# Substitutions in a minibinder for a mycobacterial SRPBCC protein

The binder covers a surface of a Mycobacterium SRPBCC family protein where a β-strand runs beside a helix. Arginines are plentiful there, interspersed with hydrophobic side chains.

Target sequence: MSKLYRYRVSRHVAADPATVWDVVSDHAGMAEWTPFRKSIVEKPGEPHPNGTGTVRALYLLGPPTREQVVEFEPPRRLRYMLLSGLPFRDYIGEVTVEPEGTDTRLTTELSFRTRIPGSQFFGPIAIRRGTNGAARLAEKRAKYRSY

Starting 64-residue binder: MFAAVTLRFKRKGGKMTLDEIVDAYAKSTLSDDNRNDLESYNYEPNKATIEYLDGSTVTITVED

Predicted structure:
Amino acid sequence: MSKLYRYRVSRHVAADPATVWDVVSDHAGMAEWTPFRKSIVEKPGEPHPNGTGTVRALYLLGPPTREQVVEFEPPRRLRYMLLSGLPFRDYIGEVTVEPEGTDTRLTTELSFRTRIPGSQFFGPIAIRRGTNGAARLAEKRAKYRSY
Amino acid sequence: MFAAVTLRFKRKGGKMTLDEIVDAYAKSTLSDDNRNDLESYNYEPNKATIEYLDGSTVTITVED
């Protein structure tokens, strides 16, 4: 059995929780705040179109990374798993949005198993850049939302 | 044995964000699997803390 790698990022975000949630739960908009060049919702969820059951395809260089939302607790939490496109097993991601005063504490976790030496470093790169990208977009939207 | 390291950076012309400094640090210190079993990254406006499973920590601060 391959080794399990686990990564967590916790970040203060200078934006209200609703603004942060709108960024992290907008699967079709992920290219705006992640390194992916394109993001597509292949299958909407039910009852919420971005909720449980949603399948998203995320394009960087080759075939897409496909992920499915498996838990959805708006406006504060979602969990997703890998379907295809990366050589990882037991790949689970989680995003949590919590109030911190008038601002937000954004927490993301990612865990997966791999047998390919060096591939484990995908995790910290992906989760740091995703978390910080979402935070920066949310802060930008909060700053420019005044009329 | 635990290790605690503090790195202090002074912005010269605002060339790098805290995020970029943490990314550069993490890239330069790719290590054995034990340091990557659980990595926790905690970001505050001018400070980031990395905590590894073995209890060692790295604190990165940026001064204006």

Every structure and every effect on binding described here is computed, not measured. Each candidate makes one substitution in the template, the best binder so far, and replaces it only by scoring above it.

## 1. Y43A

Binder Tyr43, in strand 2, lies against target Val9, Arg11 and Asn132, and its backbone pairs with Ser10 and His12. What happens with alanine?

Result: The candidate scores below the template. It has no reliable pose, suggesting that the ring's packing helps seat the strand.

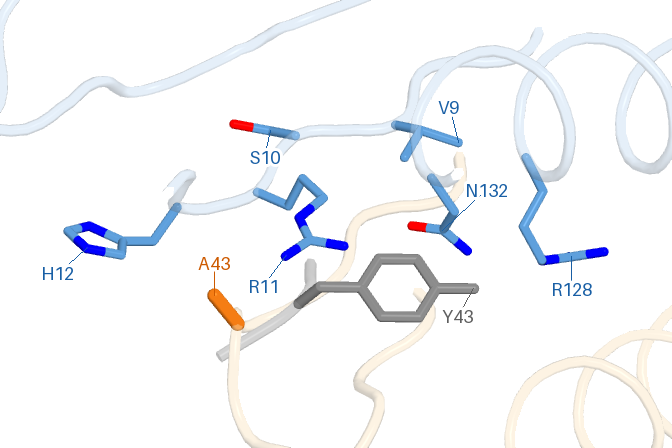
Y43A near target Val9, Arg11 and Asn132, with the old side chain gray, the new one orange and target residues blue. Dashes in these pictures mark polar contacts in a single prediction; the discussion ignores those that don't recur across predictions.

## 2. Y43S

How does serine, which also has a hydroxyl, fare in place of the ring against target Val9 and Arg11?

Result: The calculation disfavors it. The binder's placement is uncertain; a hydroxyl on so short a side chain apparently cannot replace tyrosine.

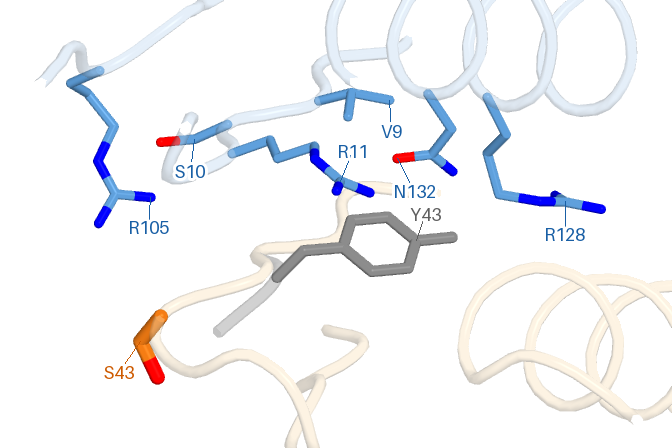
Y43S laid onto the template's pose, near target Val9, Arg11 and Asn132.

## 3. Y41L

Binder Tyr41, also in strand 2, pairs its backbone with target Arg8 and Ser10, contacts Val9, Pro124 and Arg128, and hydrogen-bonds to Arg128. What does leucine do here?

Result: It is predicted to destabilize the complex. No dependable pose emerges, perhaps because leucine lacks tyrosine's reach and polar tip.

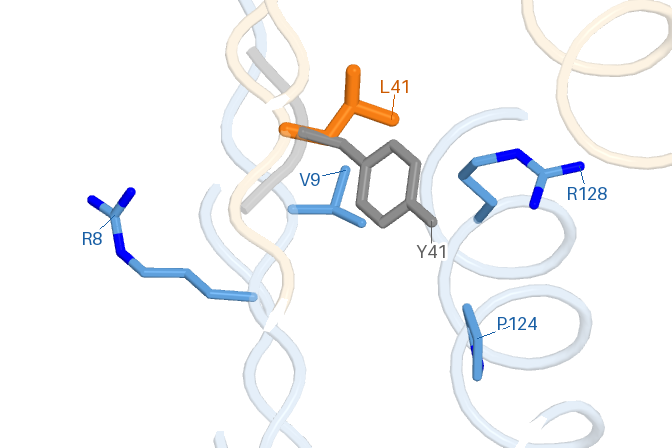
Y41L near target Val9, Pro124 and Arg128.

## 4. L30D

Binder Leu30 rests on target Phe121 from a loop. What follows if it becomes aspartate?

Result: L30D scores below the template. The binder cannot be placed confidently, plausibly because a charged group makes a poor partner for a hydrophobic ring.

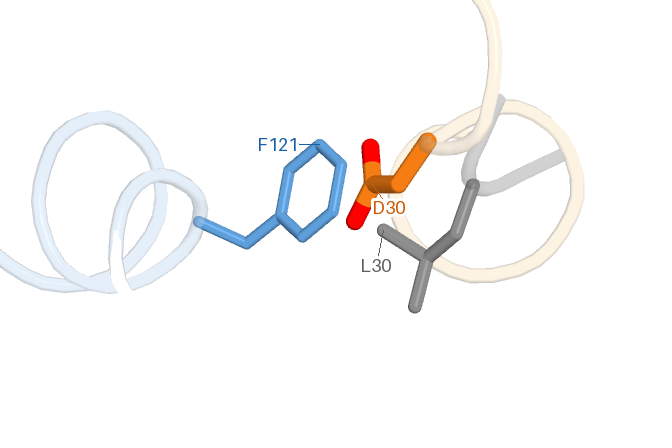
L30D beside target Phe121.

## 5. Y41F

Binder Tyr41 meets target Arg128 through packing and a hydrogen bond. How does phenylalanine, the same ring without the hydroxyl, compare?

Result: Phenylalanine is disfavored by the calculation. The pose becomes uncertain, which suggests that the hydroxyl contributes, possibly through that hydrogen bond.

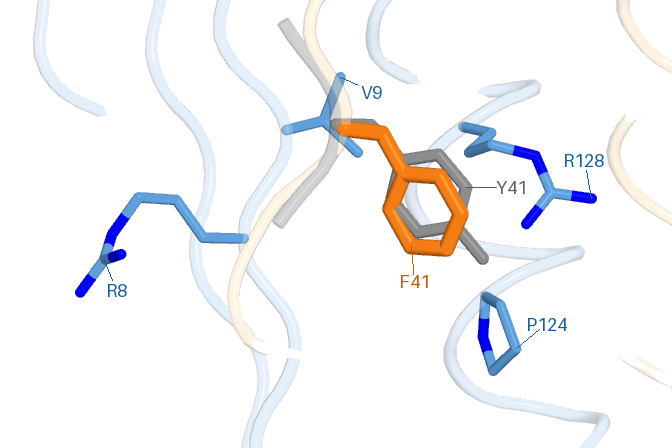
Y41F near target Val9, Pro124 and Arg128.

## 6. E39I

Binder Glu39, in strand 2, pairs its backbone with target Arg8. What is the effect of isoleucine?

Result: The candidate scores far above the template and replaces it. The pairing persists, binder Tyr43 gains a hydrogen bond to target Asn132, and binder Pro45 meets target His12, while binder Asp37 loses its salt bridge to target Lys3. Isoleucine adds no contact itself, but its β-branched shape may steady the strand.

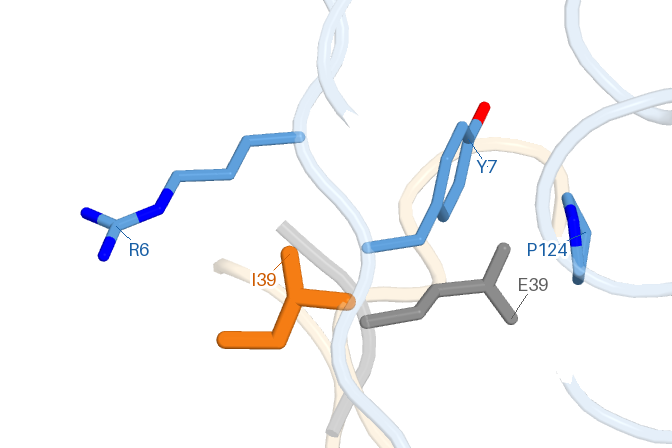
E39I near target Arg6, Tyr7 and Pro124.

## 7. Y43Q

Binder Tyr43 now touches target Val9, Arg11, Arg128 and Asn132, hydrogen-bonding to the last. How does glutamine, another hydrogen-bonding residue, fare?

Result: The calculation strongly disfavors it. No trustworthy pose remains, so a flexible amide seems a poor replacement for a broad ring.

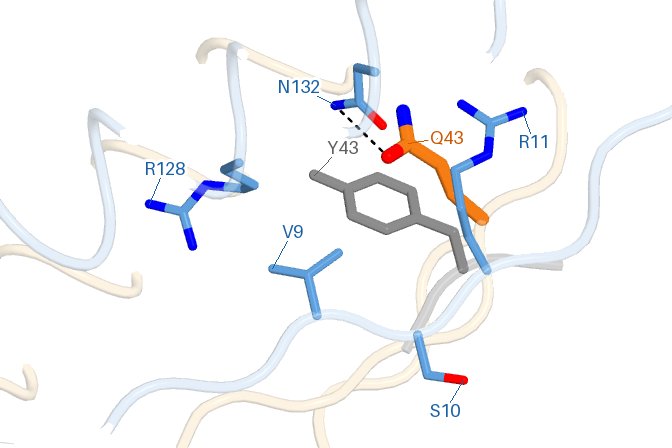
Y43Q near target Val9, Arg11, Arg128 and Asn132.

## 8. D32E

Binder Asp32 sits in a loop with no lasting target contact. What comes of lengthening it to glutamate?

Result: D32E is favored by the calculation and joins the template. Glutamate makes no consistent contact either, so the contacts leave this gain unexplained.

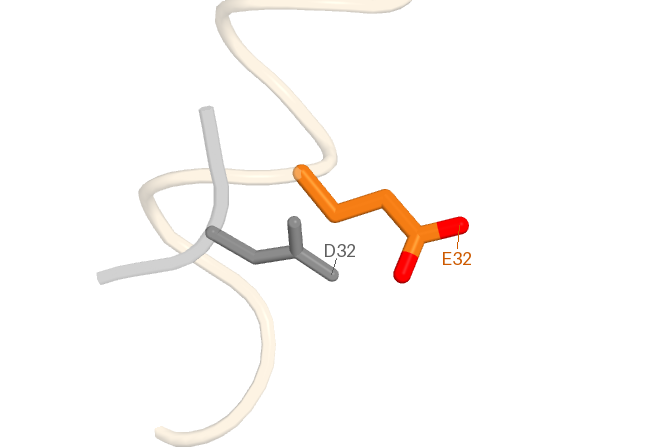
D32E with the previous binder laid onto the new pose and no target residue close enough to draw.

## 9. Y41L

Binder Tyr41 still lies against target Val9 and Arg128. How does leucine fare with E39I and D32E present?

Result: It scores far below the template. Again the pose is unreliable, suggesting that those substitutions cannot make up for losing tyrosine.

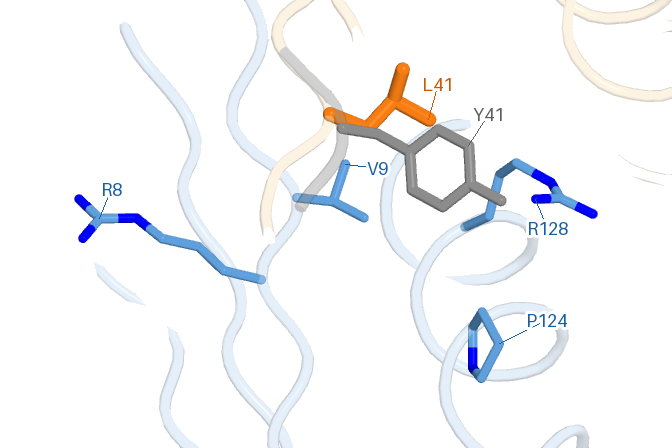
Y41L among target Arg8, Val9, Pro124 and Arg128.

## 10. A26D

Binder Ala26, in helix 1, only grazes target Arg128. What happens with aspartate beside that positive charge?

Result: A26D is predicted to destabilize the complex greatly. It forms a salt bridge with target Arg128, as does binder Asp19, which abandons target Arg11 and Arg136. Binder Leu38 also leaves target Tyr7. The new charge pairs may cost more in rearrangement than they return.

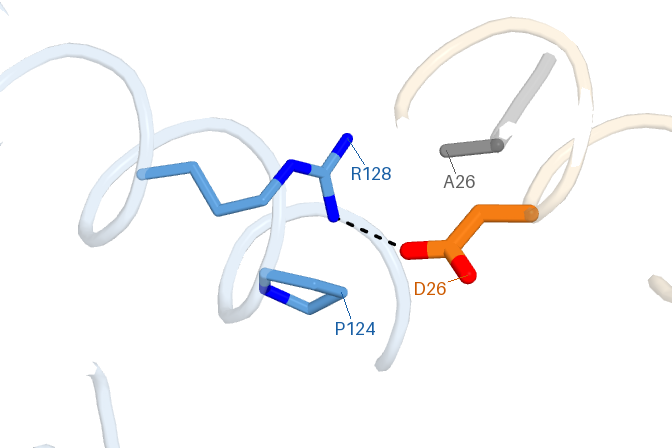
A26D near target Pro124 and Arg128.

## 11. Y43K

Binder Tyr43 covers target Val9, Arg11 and Asn132. What does a long, positively charged lysine do there?

Result: This candidate scores far below the template. The binder adopts a different pose, with no persistent contact from Lys43. Losing the ring is a likely cause, perhaps compounded by repulsion from the target's arginines.

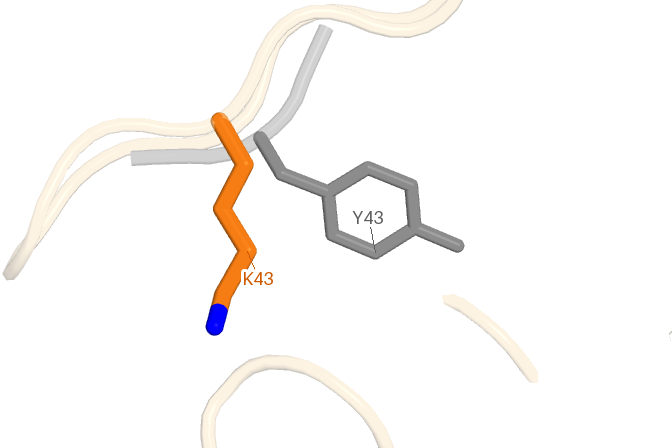
Y43K with the previous binder laid onto the new pose and no target residue close enough to draw.

## 12. S40F

Binder Ser40, in strand 2, touches target Arg8. How does the much larger phenylalanine compare?

Result: S40F is strongly disfavored by the calculation. The ring contacts target Tyr7, Pro124 and Arg128, but in a different pose, suggesting that the original arrangement accommodates it poorly.

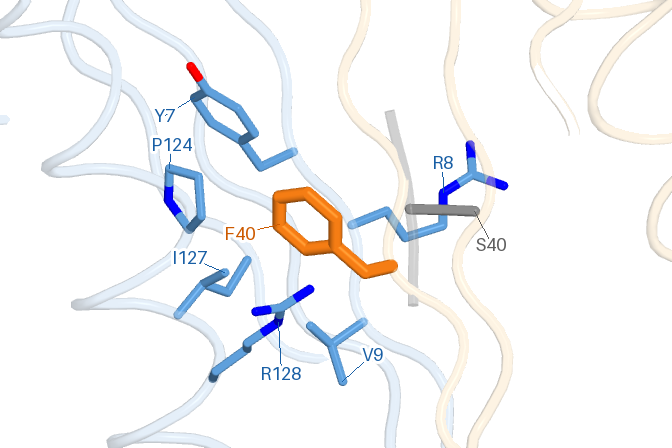
S40F near target Tyr7, Arg8, Pro124 and Arg128.

## 13. L38S

Binder Leu38, at the start of strand 2, leans on target Tyr7. What is the effect of a small, polar serine?

Result: L38S is predicted to stabilize the complex and enters the template. Serine only brushes target Arg6, but binder Glu32 gains a hydrogen bond to the backbone of target Gly118, and binder Asn34 and Asp37 gain contacts with target Lys3. Although binder Ser40 and Tyr43 lose some packing, the smaller residue may let the preceding loop settle against the target.

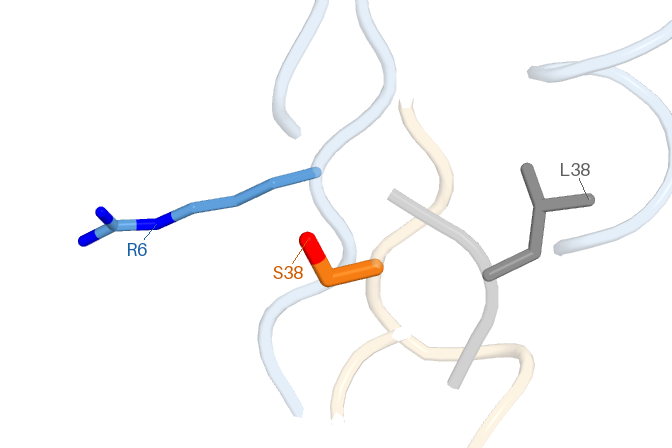
L38S near target Arg6, with the previous binder laid onto the new pose.

## 14. I39A

Binder Ile39 now pairs its backbone with target Arg6 and Arg8 and touches Tyr7. What follows from trimming it to alanine?

Result: Alanine scores below the template. It keeps those contacts, and neighboring residues gain hydrogen bonds, but bonds to target Lys3, Gly118 and Asn132 disappear. As with glutamate, a weaker preference for strand geometry may be responsible.

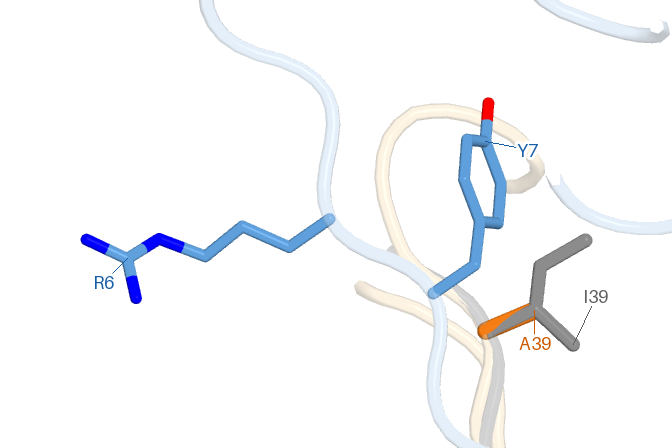
I39A near target Arg6 and Tyr7.

## 15. D37F

Binder loop residue Asp37 touches target Lys3 and Tyr5, forms a salt bridge with Lys3 and pairs its backbone with Arg6. How does phenylalanine fare?

Result: The calculation disfavors D37F. Packing and pairing survive, but the salt bridge goes, as do hydrogen bonds from binder Asn34 and Asn42 to target Lys3 and Ser10, respectively. The negative charge probably helps position the loop.

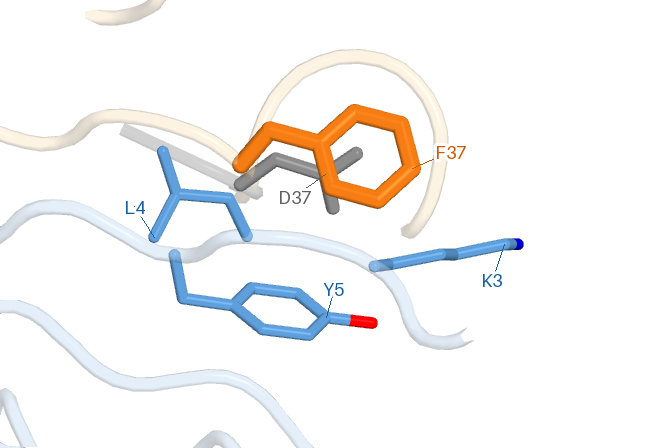
D37F near target Lys3, Leu4 and Tyr5.

## 16. Y41D

Binder Tyr41 nestles against target Val9, Pro124 and Arg128. What happens when aspartate faces that arginine?

Result: The candidate scores far below the template. Aspartate keeps the backbone pairing and forms a salt bridge with target Arg128, but loses Pro124, and bonds elsewhere to target Lys3, Arg11 and Gly118 break. Charge pairing apparently cannot replace tyrosine's fit.

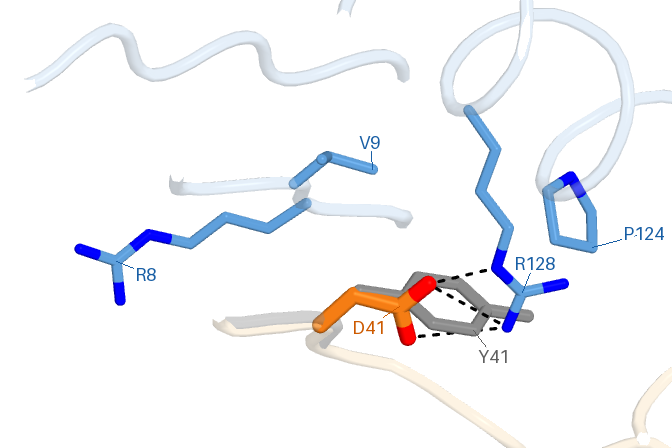
Y41D near target Val9, Pro124 and Arg128.

## 17. D19Y

Binder Asp19, in helix 1, forms salt bridges with target Arg11 and Arg136 and touches Asn132. What does tyrosine do here?

Result: It is predicted to destabilize the complex greatly. Tyrosine still touches target Asn132, but the salt bridges vanish, the pose shifts, and binder Asn42 and Tyr43 lose hydrogen bonds. The carboxylate likely anchors the helix.

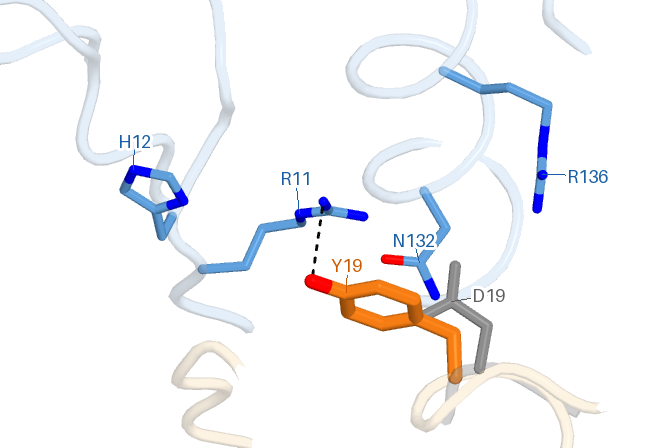
D19Y near target Arg11, Asn132 and Arg136.

## What this target wants from a binder

The best design, candidate 13, combines D32E, L38S and E39I. It scores far above the start, and its interface is predicted with confidence.

Final sequence: MFAAVTLRFKRKGGKMTLDEIVDAYAKSTLSEDNRNDSISYNYEPNKATIEYLDGSTVTITVED

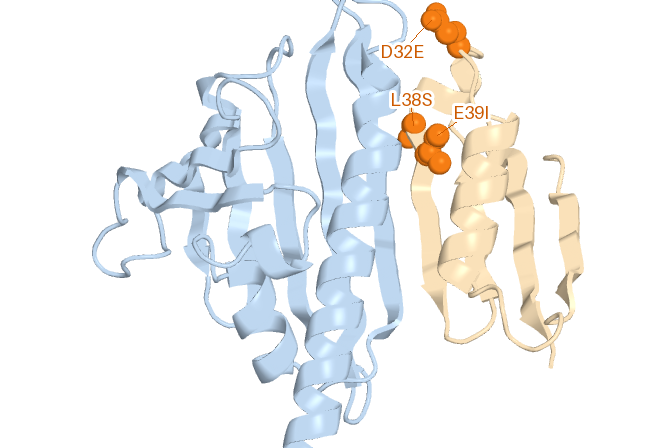
The final complex, with the target pale blue, the binder pale orange and the side chains that differ from the start as orange spheres.

The predictions favor a binder strand that pairs with the target from Arg6 to His12, through binder positions 39, 41 and 43. They prefer β-branched isoleucine at 39 and tyrosine at 41 and 43, where rings pack around target Val9 and hydrogen bonds reach Arg128 and Asn132. Every replacement tried for either tyrosine is disfavored, even phenylalanine at 41.

Around this strand, they favor acidic binder residues at 19, facing target Arg11 and Arg136, and at 37, facing target Lys3, with hydrophobic binder Leu30 against target Phe121. Serine at binder position 38 and glutamate at 32 are also preferred, though their benefit may be indirect.

The predictions argue against a bulky ring at binder position 40 and against aspartate at 26, 30 or 41. Even on this arginine-rich surface, a new salt bridge can accompany a much poorer prediction when existing contacts are lost.